User: The target is yeast ribonucleases P/MRP protein subunit POP8: MGKKTFREWQYFKLSITSFDQDVDDAHAIDQMTWRQWLNNALKRSYGIFGEGVEYSFLHVDDKLAYIRVNHADKDTFSSSISTYISTDELVGSPLTVSILQESSSLRLLEVTDDDRLWLKKVMEEEEQDCKCI

The starting binder is a nanobody, numbered sequentially: EVQLVESGGGLVQAGGSLRLSCAASGFTGSITLETWYRQAPGKEREWVAAINQGGYTAYADSVKGRFTISRDNSKNTVYLQMNSLKPEDTAVYYCNVAEIVGGEIVENYWGQGTQVTVSS

Co-folded model of the target and the binder:
Amino acid sequence: MGKKTFREWQYFKLSITSFDQDVDDAHAIDQMTWRQWLNNALKRSYGIFGEGVEYSFLHVDDKLAYIRVNHADKDTFSSSISTYISTDELVGSPLTVSILQESSSLRLLEVTDDDRLWLKKVMEEEEQDCKCI
Amino acid sequence: EVQLVESGGGLVQAGGSLRLSCAASGFTGSITLETWYRQAPGKEREWVAAINQGGYTAYADSVKGRFTISRDNSKNTVYLQMNSLKPEDTAVYYCNVAEIVGGEIVENYWGQGTQVTVSS
């Protein structure tokens, strides 16, 4: 049994935008909606290869999501997001997602002071994974 | 300070065409989404067509194949080409623009609306 190898990640700070202020006021955007949106975008753009892209939510806060993807899949992930608008199947109005920040370094993601606790936990988990090398 | 000005509405016979324009000014952030909505008397407002920052488009089923949204970035203007118009397309048409301000806050802005009337 060999030692764990270092995994190379790409990190995304994303914003989701609805067309309608009423949808925003209803707080209809939760993590399941984010997951459905992302999965649909990947499938629409890349079919079965897009469905094979693994990503993880690091944190979801209202209209923001922080996501980790294998570094090798970063371009597939980013292009899928940029080229997709959902119609009304998720929240009754269209949704688009914008990439606010993309980085290979988690420390470089801009988070609010309120969000630093989750960032610290994720950094500790990734440091544990790297100590096996 | 943000202004959206719609134009191009009017009276047209069924089967005819109109082109709506939405000229945008005063934005300080990144425009993420531009949408045409419509509202007929006694009905709820409904989205019609949308275009995102990358130029990708979506349409409501009721207008797909007849309406086309497009954008001219040099003029900061979004268009709605409406072909094969039907009496049920009669409504006030509104332009909506979503902007990311300050790096992560989304603001939506609405135009005043332009009337489209399709007679049979």

Expert: All structures and binding effects here are computed predictions that only experiments could confirm.

User: Binder Val106, in CDR3, rests against target Thr17. True or false: p.Val106Leu would cost some binding.

Expert: False; predicted binding improves, making this mutant the current lead. Leu106 has no stable contact, but the binder shifts: its Trp47 reaches target Phe19, its Gly54 hydrogen-bonds to target Ser82, and its Ile105 meets target Leu100. That repositioning may outweigh the losses, which include binder Glu104's salt bridge to target Lys13.

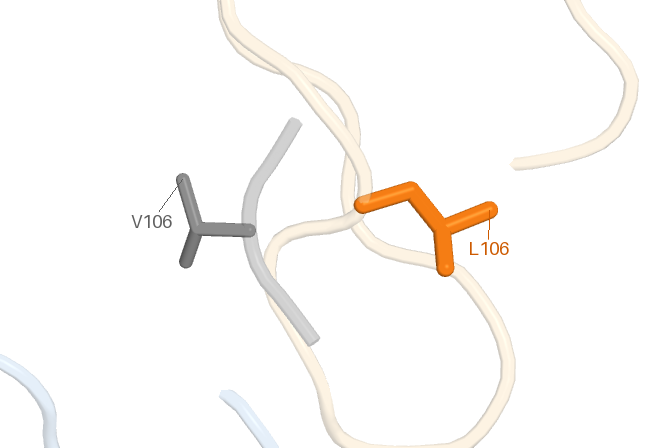
In p.Val106Leu, the old side chain is gray and the new one orange; target residues, blue elsewhere, are too distant to appear. In every panel, a dashed line is a polar contact in that particular model; the discussion ignores those that don't recur across predictions.

User: Binder Asn52, in CDR2, hydrogen-bonds to the backbone of target Ser82 and Tyr84 and touches Ile85. Does p.Asn52Leu leave affinity intact?

Expert: No, predicted affinity drops sharply, and no reliable pose emerges. Leucine is similar in size but lacks the amide, so those hydrogen bonds probably matter.

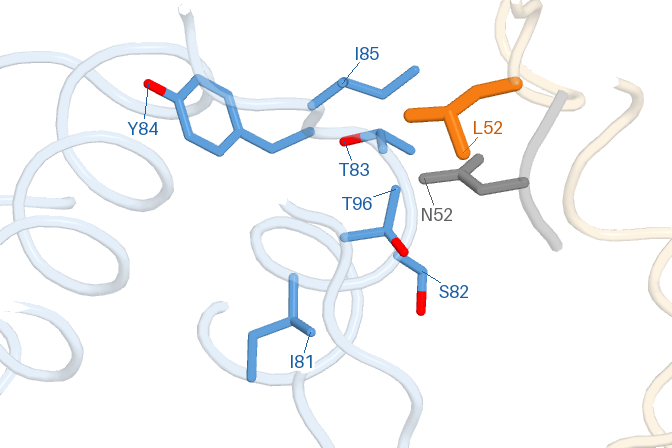
The swap p.Asn52Leu beside target Ser82, Tyr84 and Ile85.

User: Binder Tyr56, in CDR2, lies against target Arg44, Thr83, Tyr84 and Ile85. The backbone of CDR3's Gly103 bonds to target Lys13. Describe the change in predicted affinity from p.Tyr56Ile + p.Gly103Asp.

Expert: It falls steeply. Ile56 keeps only target Thr83 and Ile85, Asp103 sits near target Glu110, and the shifted binder loses its bonds to target Ser82. Reduced packing and repulsion between the acids could both contribute.

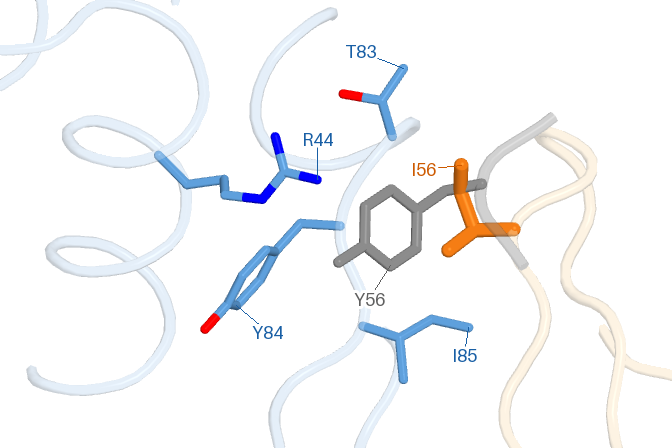
The swap p.Tyr56Ile with target Arg44, Thr83, Tyr84 and Ile85.

User: Binder Gln53, in CDR2, grazes target Ser82, and CDR3's Ile105 contacts target Leu100. Should p.Gln53Asn + p.Ile105Phe be considered a gain-of-binding mutant?

Expert: No, it is predicted to lose much of its binding. Asn53 hydrogen-bonds to target Ser98, but Phe105 finds no lasting partner. The binder moves, and its Gly54 loses target Ser82. Either the shorter amide or the bulkier ring might disturb the fit.

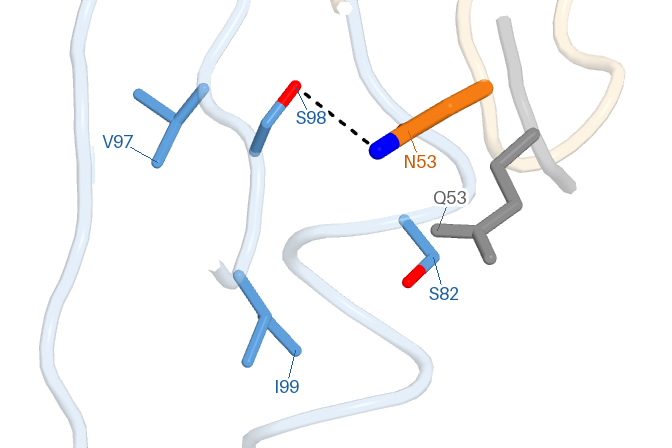
The swap p.Gln53Asn near target Ser82, Ser98 and Ile99.

User: Binder Tyr56 still covers target Arg44 and Thr83 through Ile85. Give me a call on p.Tyr56Phe: keep, cut, or indifferent?

Expert: Indifferent; predicted binding is about flat, so the current lead retains tyrosine. Phenylalanine touches the same residues, suggesting that the hydroxyl adds little.

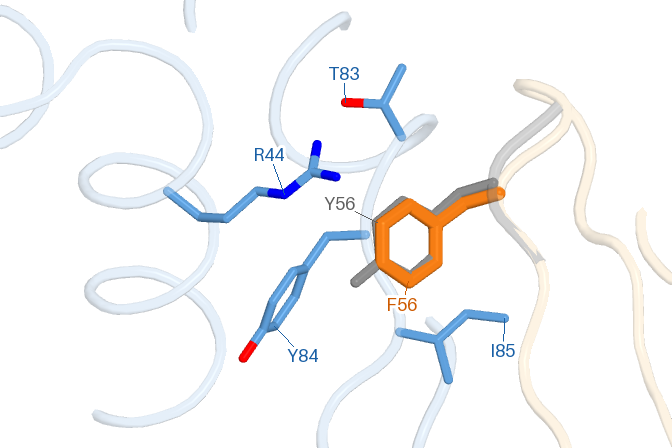
The swap p.Tyr56Phe against target Arg44, Thr83, Tyr84 and Ile85.

User: Binder Asn52 bonds to the target backbone at Ser82 and Tyr84, while CDR3's Glu104 sits near the like-charged target Glu110. True or false: p.Asn52His + p.Glu104Ile would cost binding.

Expert: True, the predicted loss is large, with no trustworthy pose to inspect. Replacing the compact amide may outweigh any relief of charge repulsion, though the swaps cannot be separated here.

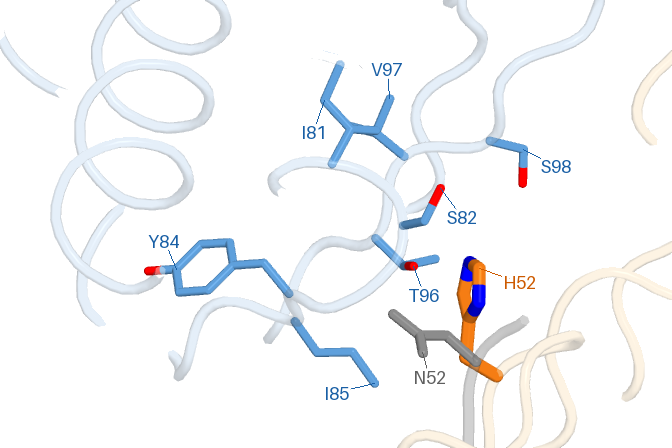
The swap p.Asn52His among target Ser82, Tyr84, Ile85 and Thr96.

User: Binder Ala58, in CDR2, sits against target Ile85. Does p.Ala58Gly leave affinity intact?

Expert: No, modelled affinity drops. Gly58 only brushes target Ile85, and the binder shifts, gaining contacts at target Thr17 and Thr96 but losing others at Arg44, Ser82 and Leu100. Alanine's methyl probably helps seat CDR2 on this hydrophobic spot.

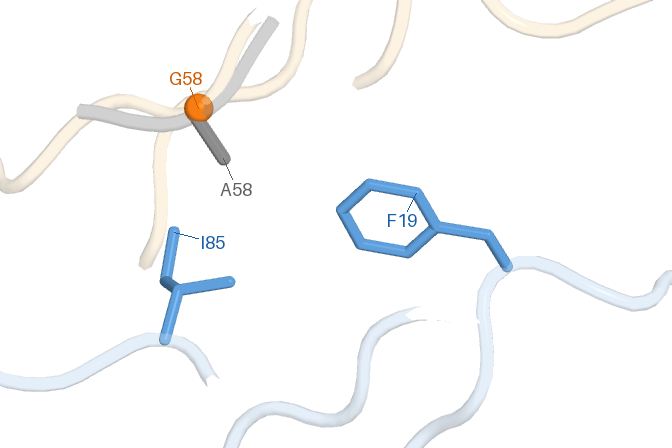
The swap p.Ala58Gly beside target Phe19 and Ile85.

User: Binder Tyr56 spans target Arg44 and Thr83 through Ile85, whereas CDR3's Asn108 has no consistent partner. Describe the change in predicted affinity from p.Tyr56Thr + p.Asn108Lys.

Expert: It rises, and both swaps join Leu106 in the current lead. Thr56 contacts target Thr83 and Ile85, while Lys108 skims target Thr17 and Asp24. In the shifted pose, binder Asn52 hydrogen-bonds to target Thr96 and binder Gln53 to the backbone of target Ile99. These bonds may more than repay the lost ring, but neither swap can take sole credit.

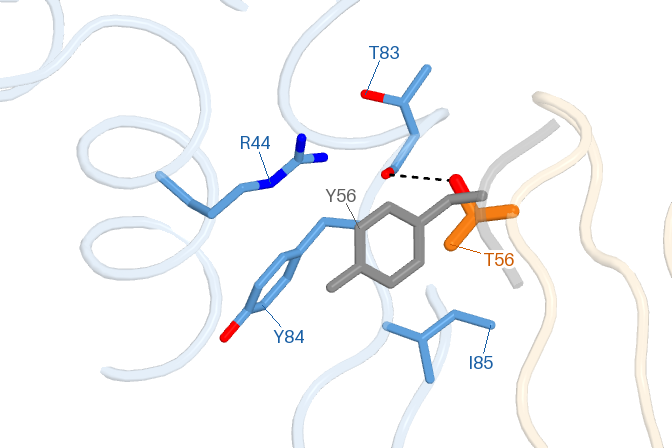
The swap p.Tyr56Thr with target Arg44, Thr83, Tyr84 and Ile85.

User: Binder Thr56 now touches target Thr83 and Ile85, and binder Glu104 just reaches target Thr112. Should p.Thr56Asn + p.Glu104Asn count as a gain-of-binding mutant?

Expert: No, computed binding is far weaker. Asn56 keeps those contacts and bonds to target Thr83's backbone, while Asn104 meets target Leu64 and Thr112. However, binder Asn52 loses its bond to target Ser82, which may be part of the cost.

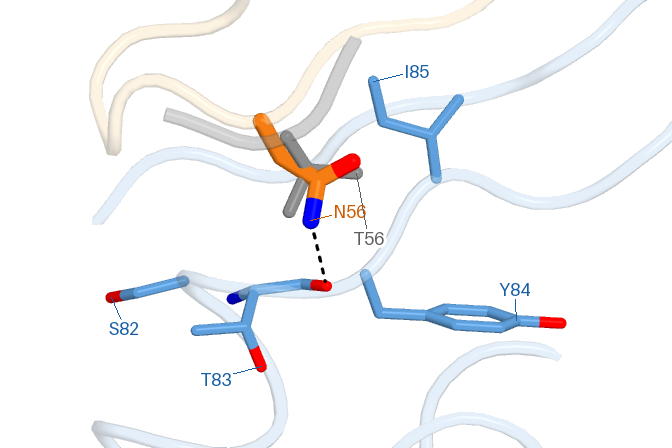
The swap p.Thr56Asn alongside target Ser82 through Ile85.

User: Binder Gly103 lightly touches target Lys13 and Leu100, and binder Glu104 grazes target Thr112. Your call on p.Gly103Ser + p.Glu104Met: keep, cut, or indifferent?

Expert: Cut; predicted binding worsens. Ser103's backbone bonds to target Lys13 and Met104 leans on target Thr112, so the contacts do not explain the decline. The loop may prefer glycine's backbone freedom.

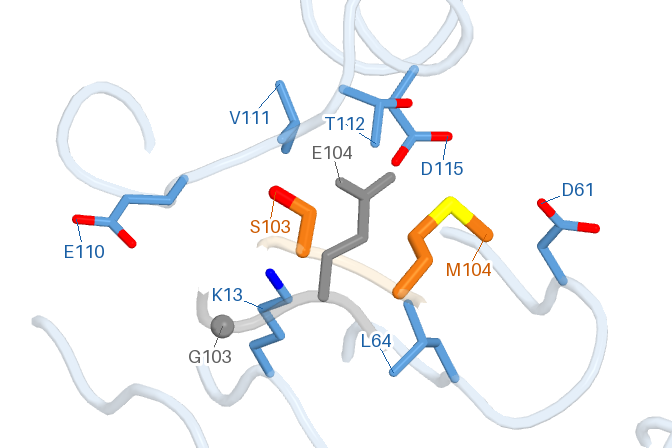
The swaps p.Gly103Ser + p.Glu104Met near target Lys13, Leu64, Glu110 and Thr112.

User: Binder Asn52 bonds to target Ser82 and Thr96, and binder Ala58 nestles against target Phe19 and Ile85. True or false: p.Asn52Phe + p.Ala58Val would cost binding.

Expert: True, predicted binding falls heavily, and the binder's placement becomes uncertain. Both side chains grow and the amide disappears, so crowding and lost hydrogen bonds are plausible causes.

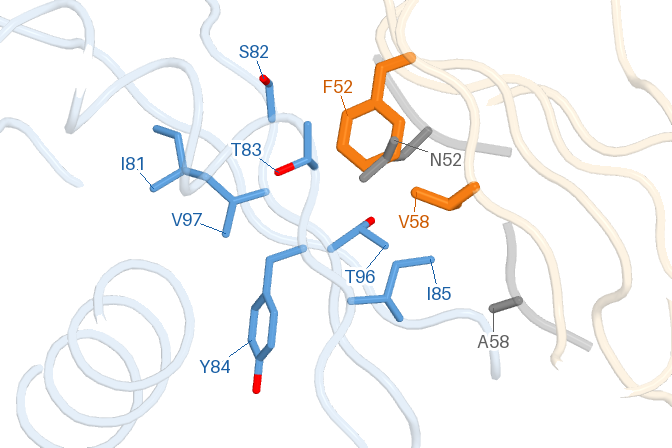
The swaps p.Asn52Phe + p.Ala58Val with target Ser82, Ile85 and Thr96.

User: Besides those bonds, binder Asn52 touches target Ile85, while binder Gly103 skims target Lys13 and Leu100. Does p.Asn52His + p.Gly103Thr leave affinity intact?

Expert: No, expected affinity drops. His52 bonds to the backbone of target Ser82 and Val97, and Thr103 bonds to target Lys13 and Glu110, but binder Gln53 loses its bond to target Ile99. Histidine can apparently be accommodated here, though perhaps at its neighbor's expense; either swap could be responsible.

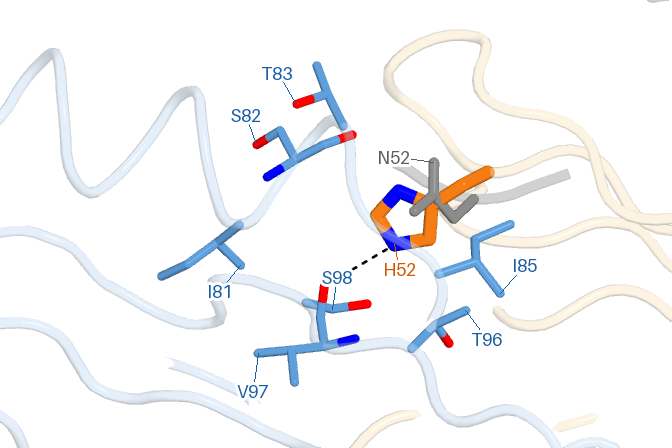
The swap p.Asn52His near target Ser82, Ile85, Thr96 and Val97.

User: Binder Ala50, in CDR2, contacts target Phe19, and CDR3's Gly102 has no regular partner. Describe the change in predicted affinity from p.Ala50Asn + p.Gly102Thr.

Expert: It falls sharply, leaving no dependable pose. A larger, polar residue may suit the target's phenyl ring poorly, or threonine may restrict the loop.

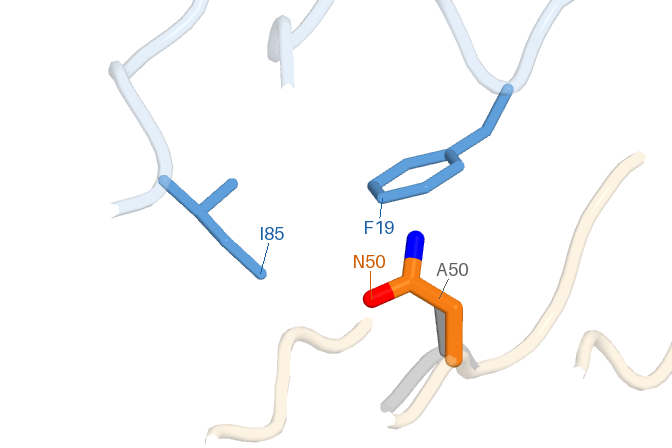
The swap p.Ala50Asn, overlaid on the earlier pose, with target Phe19 and Ile85.

User: Binder Glu104 grazes target Thr112, and binder Lys108 hardly reaches target Thr17 and Asp24. Should p.Glu104Asn + p.Lys108His be considered a gain-of-binding mutant?

Expert: Yes, it gains predicted binding, and both swaps enter the current lead. Asn104 settles against target Thr112. His108 rests on target Gln21 and hydrogen-bonds to Asp24, while binder framework Trp110 gains a bond to target Gln21. A better match to this polar patch is a plausible reason, though neither swap is tested alone.

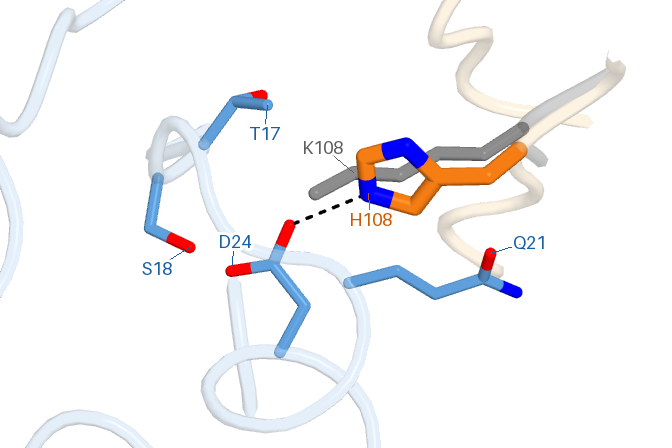
The swap p.Lys108His with target Thr17, Ser18, Gln21 and Asp24.

User: Binder Thr56 now bonds to target Ser82's backbone and touches Thr83 and Ile85. Give me a call on p.Thr56Gly: keep, cut, or indifferent?

Expert: Cut; modelled binding worsens greatly. Gly56 scarcely reaches target Thr83 and Ile85, and although CDR2 gains other bonds, CDR1 loses its hold on target Thr17. Threonine's hydroxyl and methyl probably supply bonding and packing that glycine cannot.

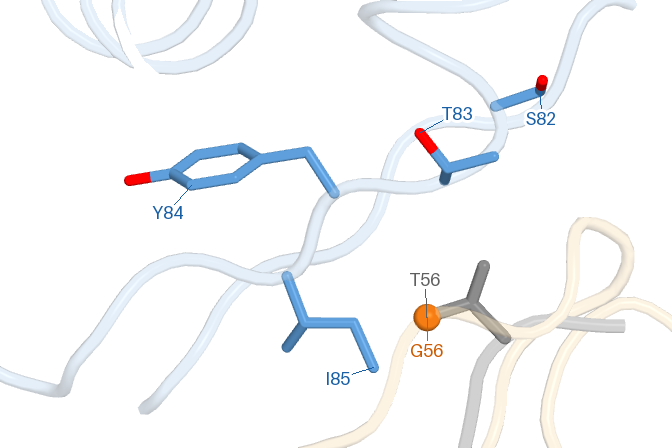
The swap p.Thr56Gly beside target Ser82 through Ile85.

User: Binder Thr32, in CDR1, hydrogen-bonds to target Thr17 and Ser98, and binder Gly103 to target Lys13. True or false: p.Thr32Asp + p.Gly103Tyr would cost binding.

Expert: True, a large loss is predicted. Those bonds disappear as Asp32 bonds to target Ser15 and Tyr103 to target Asp61, Tyr66 and Asp115. The replacements may not repay the cost of partly burying a charge or giving up a flexible glycine.

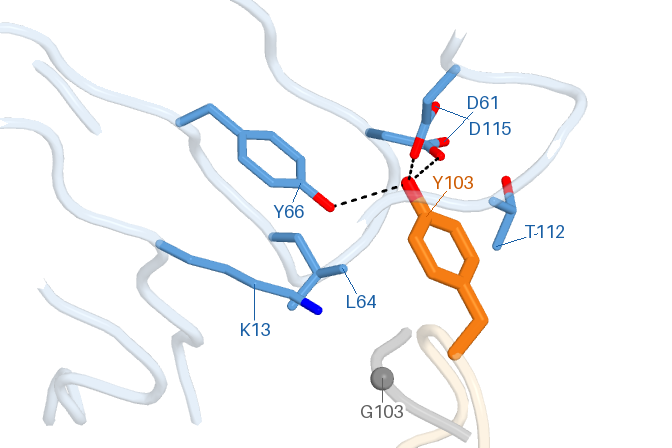
The swap p.Gly103Tyr among target Lys13, Asp61, Tyr66 and Asp115.

User: Binder Thr32 links target Thr17 and Ser98, and binder Leu106 now lies against target Thr17, Asp24 and Lys63. Does p.Thr32Gln + p.Leu106Thr leave affinity intact?

Expert: No, predicted affinity drops steeply. Gln32 bonds only to target Ser98, and Thr106 keeps only target Asp24. Binder Leu33 and Gln53 also lose contacts. Glutamine may be too long for its site, and threonine too short to replace leucine.

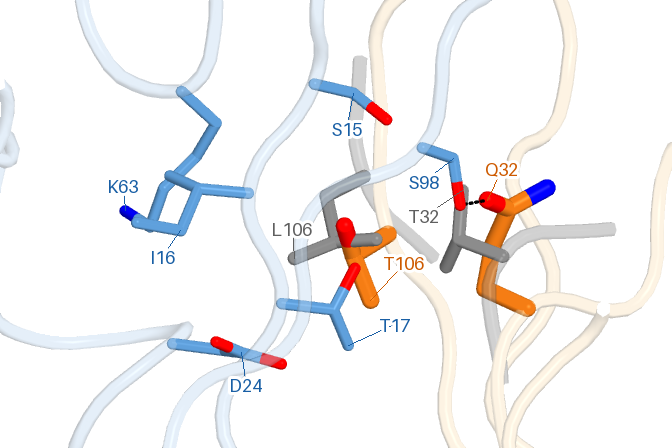
The swaps p.Thr32Gln + p.Leu106Thr with target Thr17, Asp24, Lys63 and Ser98.

User: Binder His108 touches target Gln21 and bonds to Asp24. Describe the change in predicted affinity from p.His108Ala.

Expert: It falls. Ala108 only brushes target Gln21 and loses the Asp24 bond, while binder Leu106 parts from target Lys63. This single swap suggests that histidine's polar ring contributes in its own right.

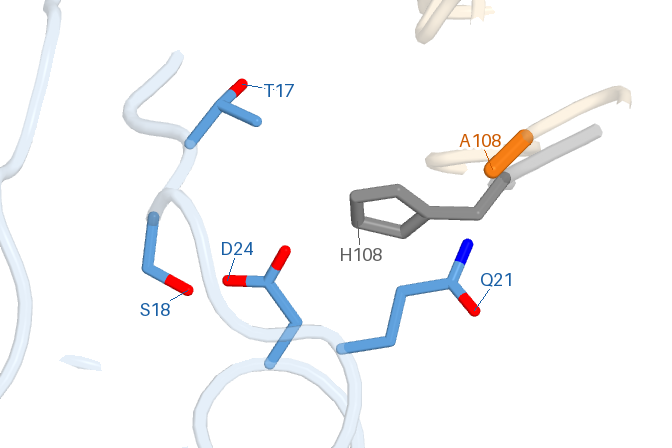
The swap p.His108Ala near target Gln21 and Asp24.

User: Which design comes out best overall?

Expert: The current lead, carrying p.Tyr56Thr + p.Glu104Asn + p.Val106Leu + p.Asn108His, has a confidently modelled interface and far better predicted binding than the start.

Its sequence is: EVQLVESGGGLVQAGGSLRLSCAASGFTGSITLETWYRQAPGKEREWVAAINQGGTTAYADSVKGRFTISRDNSKNTVYLQMNSLKPEDTAVYYCNVAEIVGGNILEHYWGQGTQVTVSS

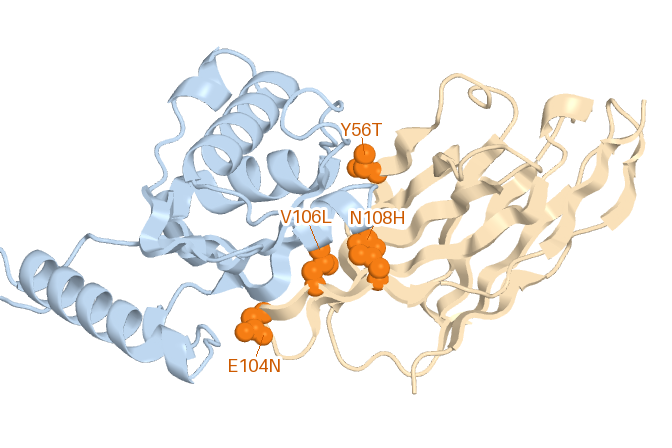
The whole final complex, with the target pale blue, the binder pale orange and the changed side chains as orange spheres.

User: What does this target want from a binder?

Expert: The predictions favor compact hydrogen-bonding side chains at binder positions 52 and 56, where asparagine and threonine engage the backbone of target Ser82. An aromatic ring also serves at 56 in an earlier pose. Target Phe19 and Ile85 favor nonpolar partners: binder Leu33, Trp47, Ala50 and Ala58 surround the former, and Ala58 also meets the latter.

Along the target's strands, the favored binder uses a short polar Thr32, a longer Gln53 and a flexible Gly103. Its Leu106 supplies aliphatic packing, its neutral Asn104 meets target Thr112, and its His108 offers a polar ring to target Gln21 and Asp24.

The predictions argue against a hydrophobic residue at binder position 52, glycine at 56 or 58, and alanine at 108. Paired swaps more tentatively discourage enlarging Ala50, Ala58 or Gly103, replacing Thr32, or placing an acid near target Glu110. New contacts often fail to improve predicted binding when established ones are lost.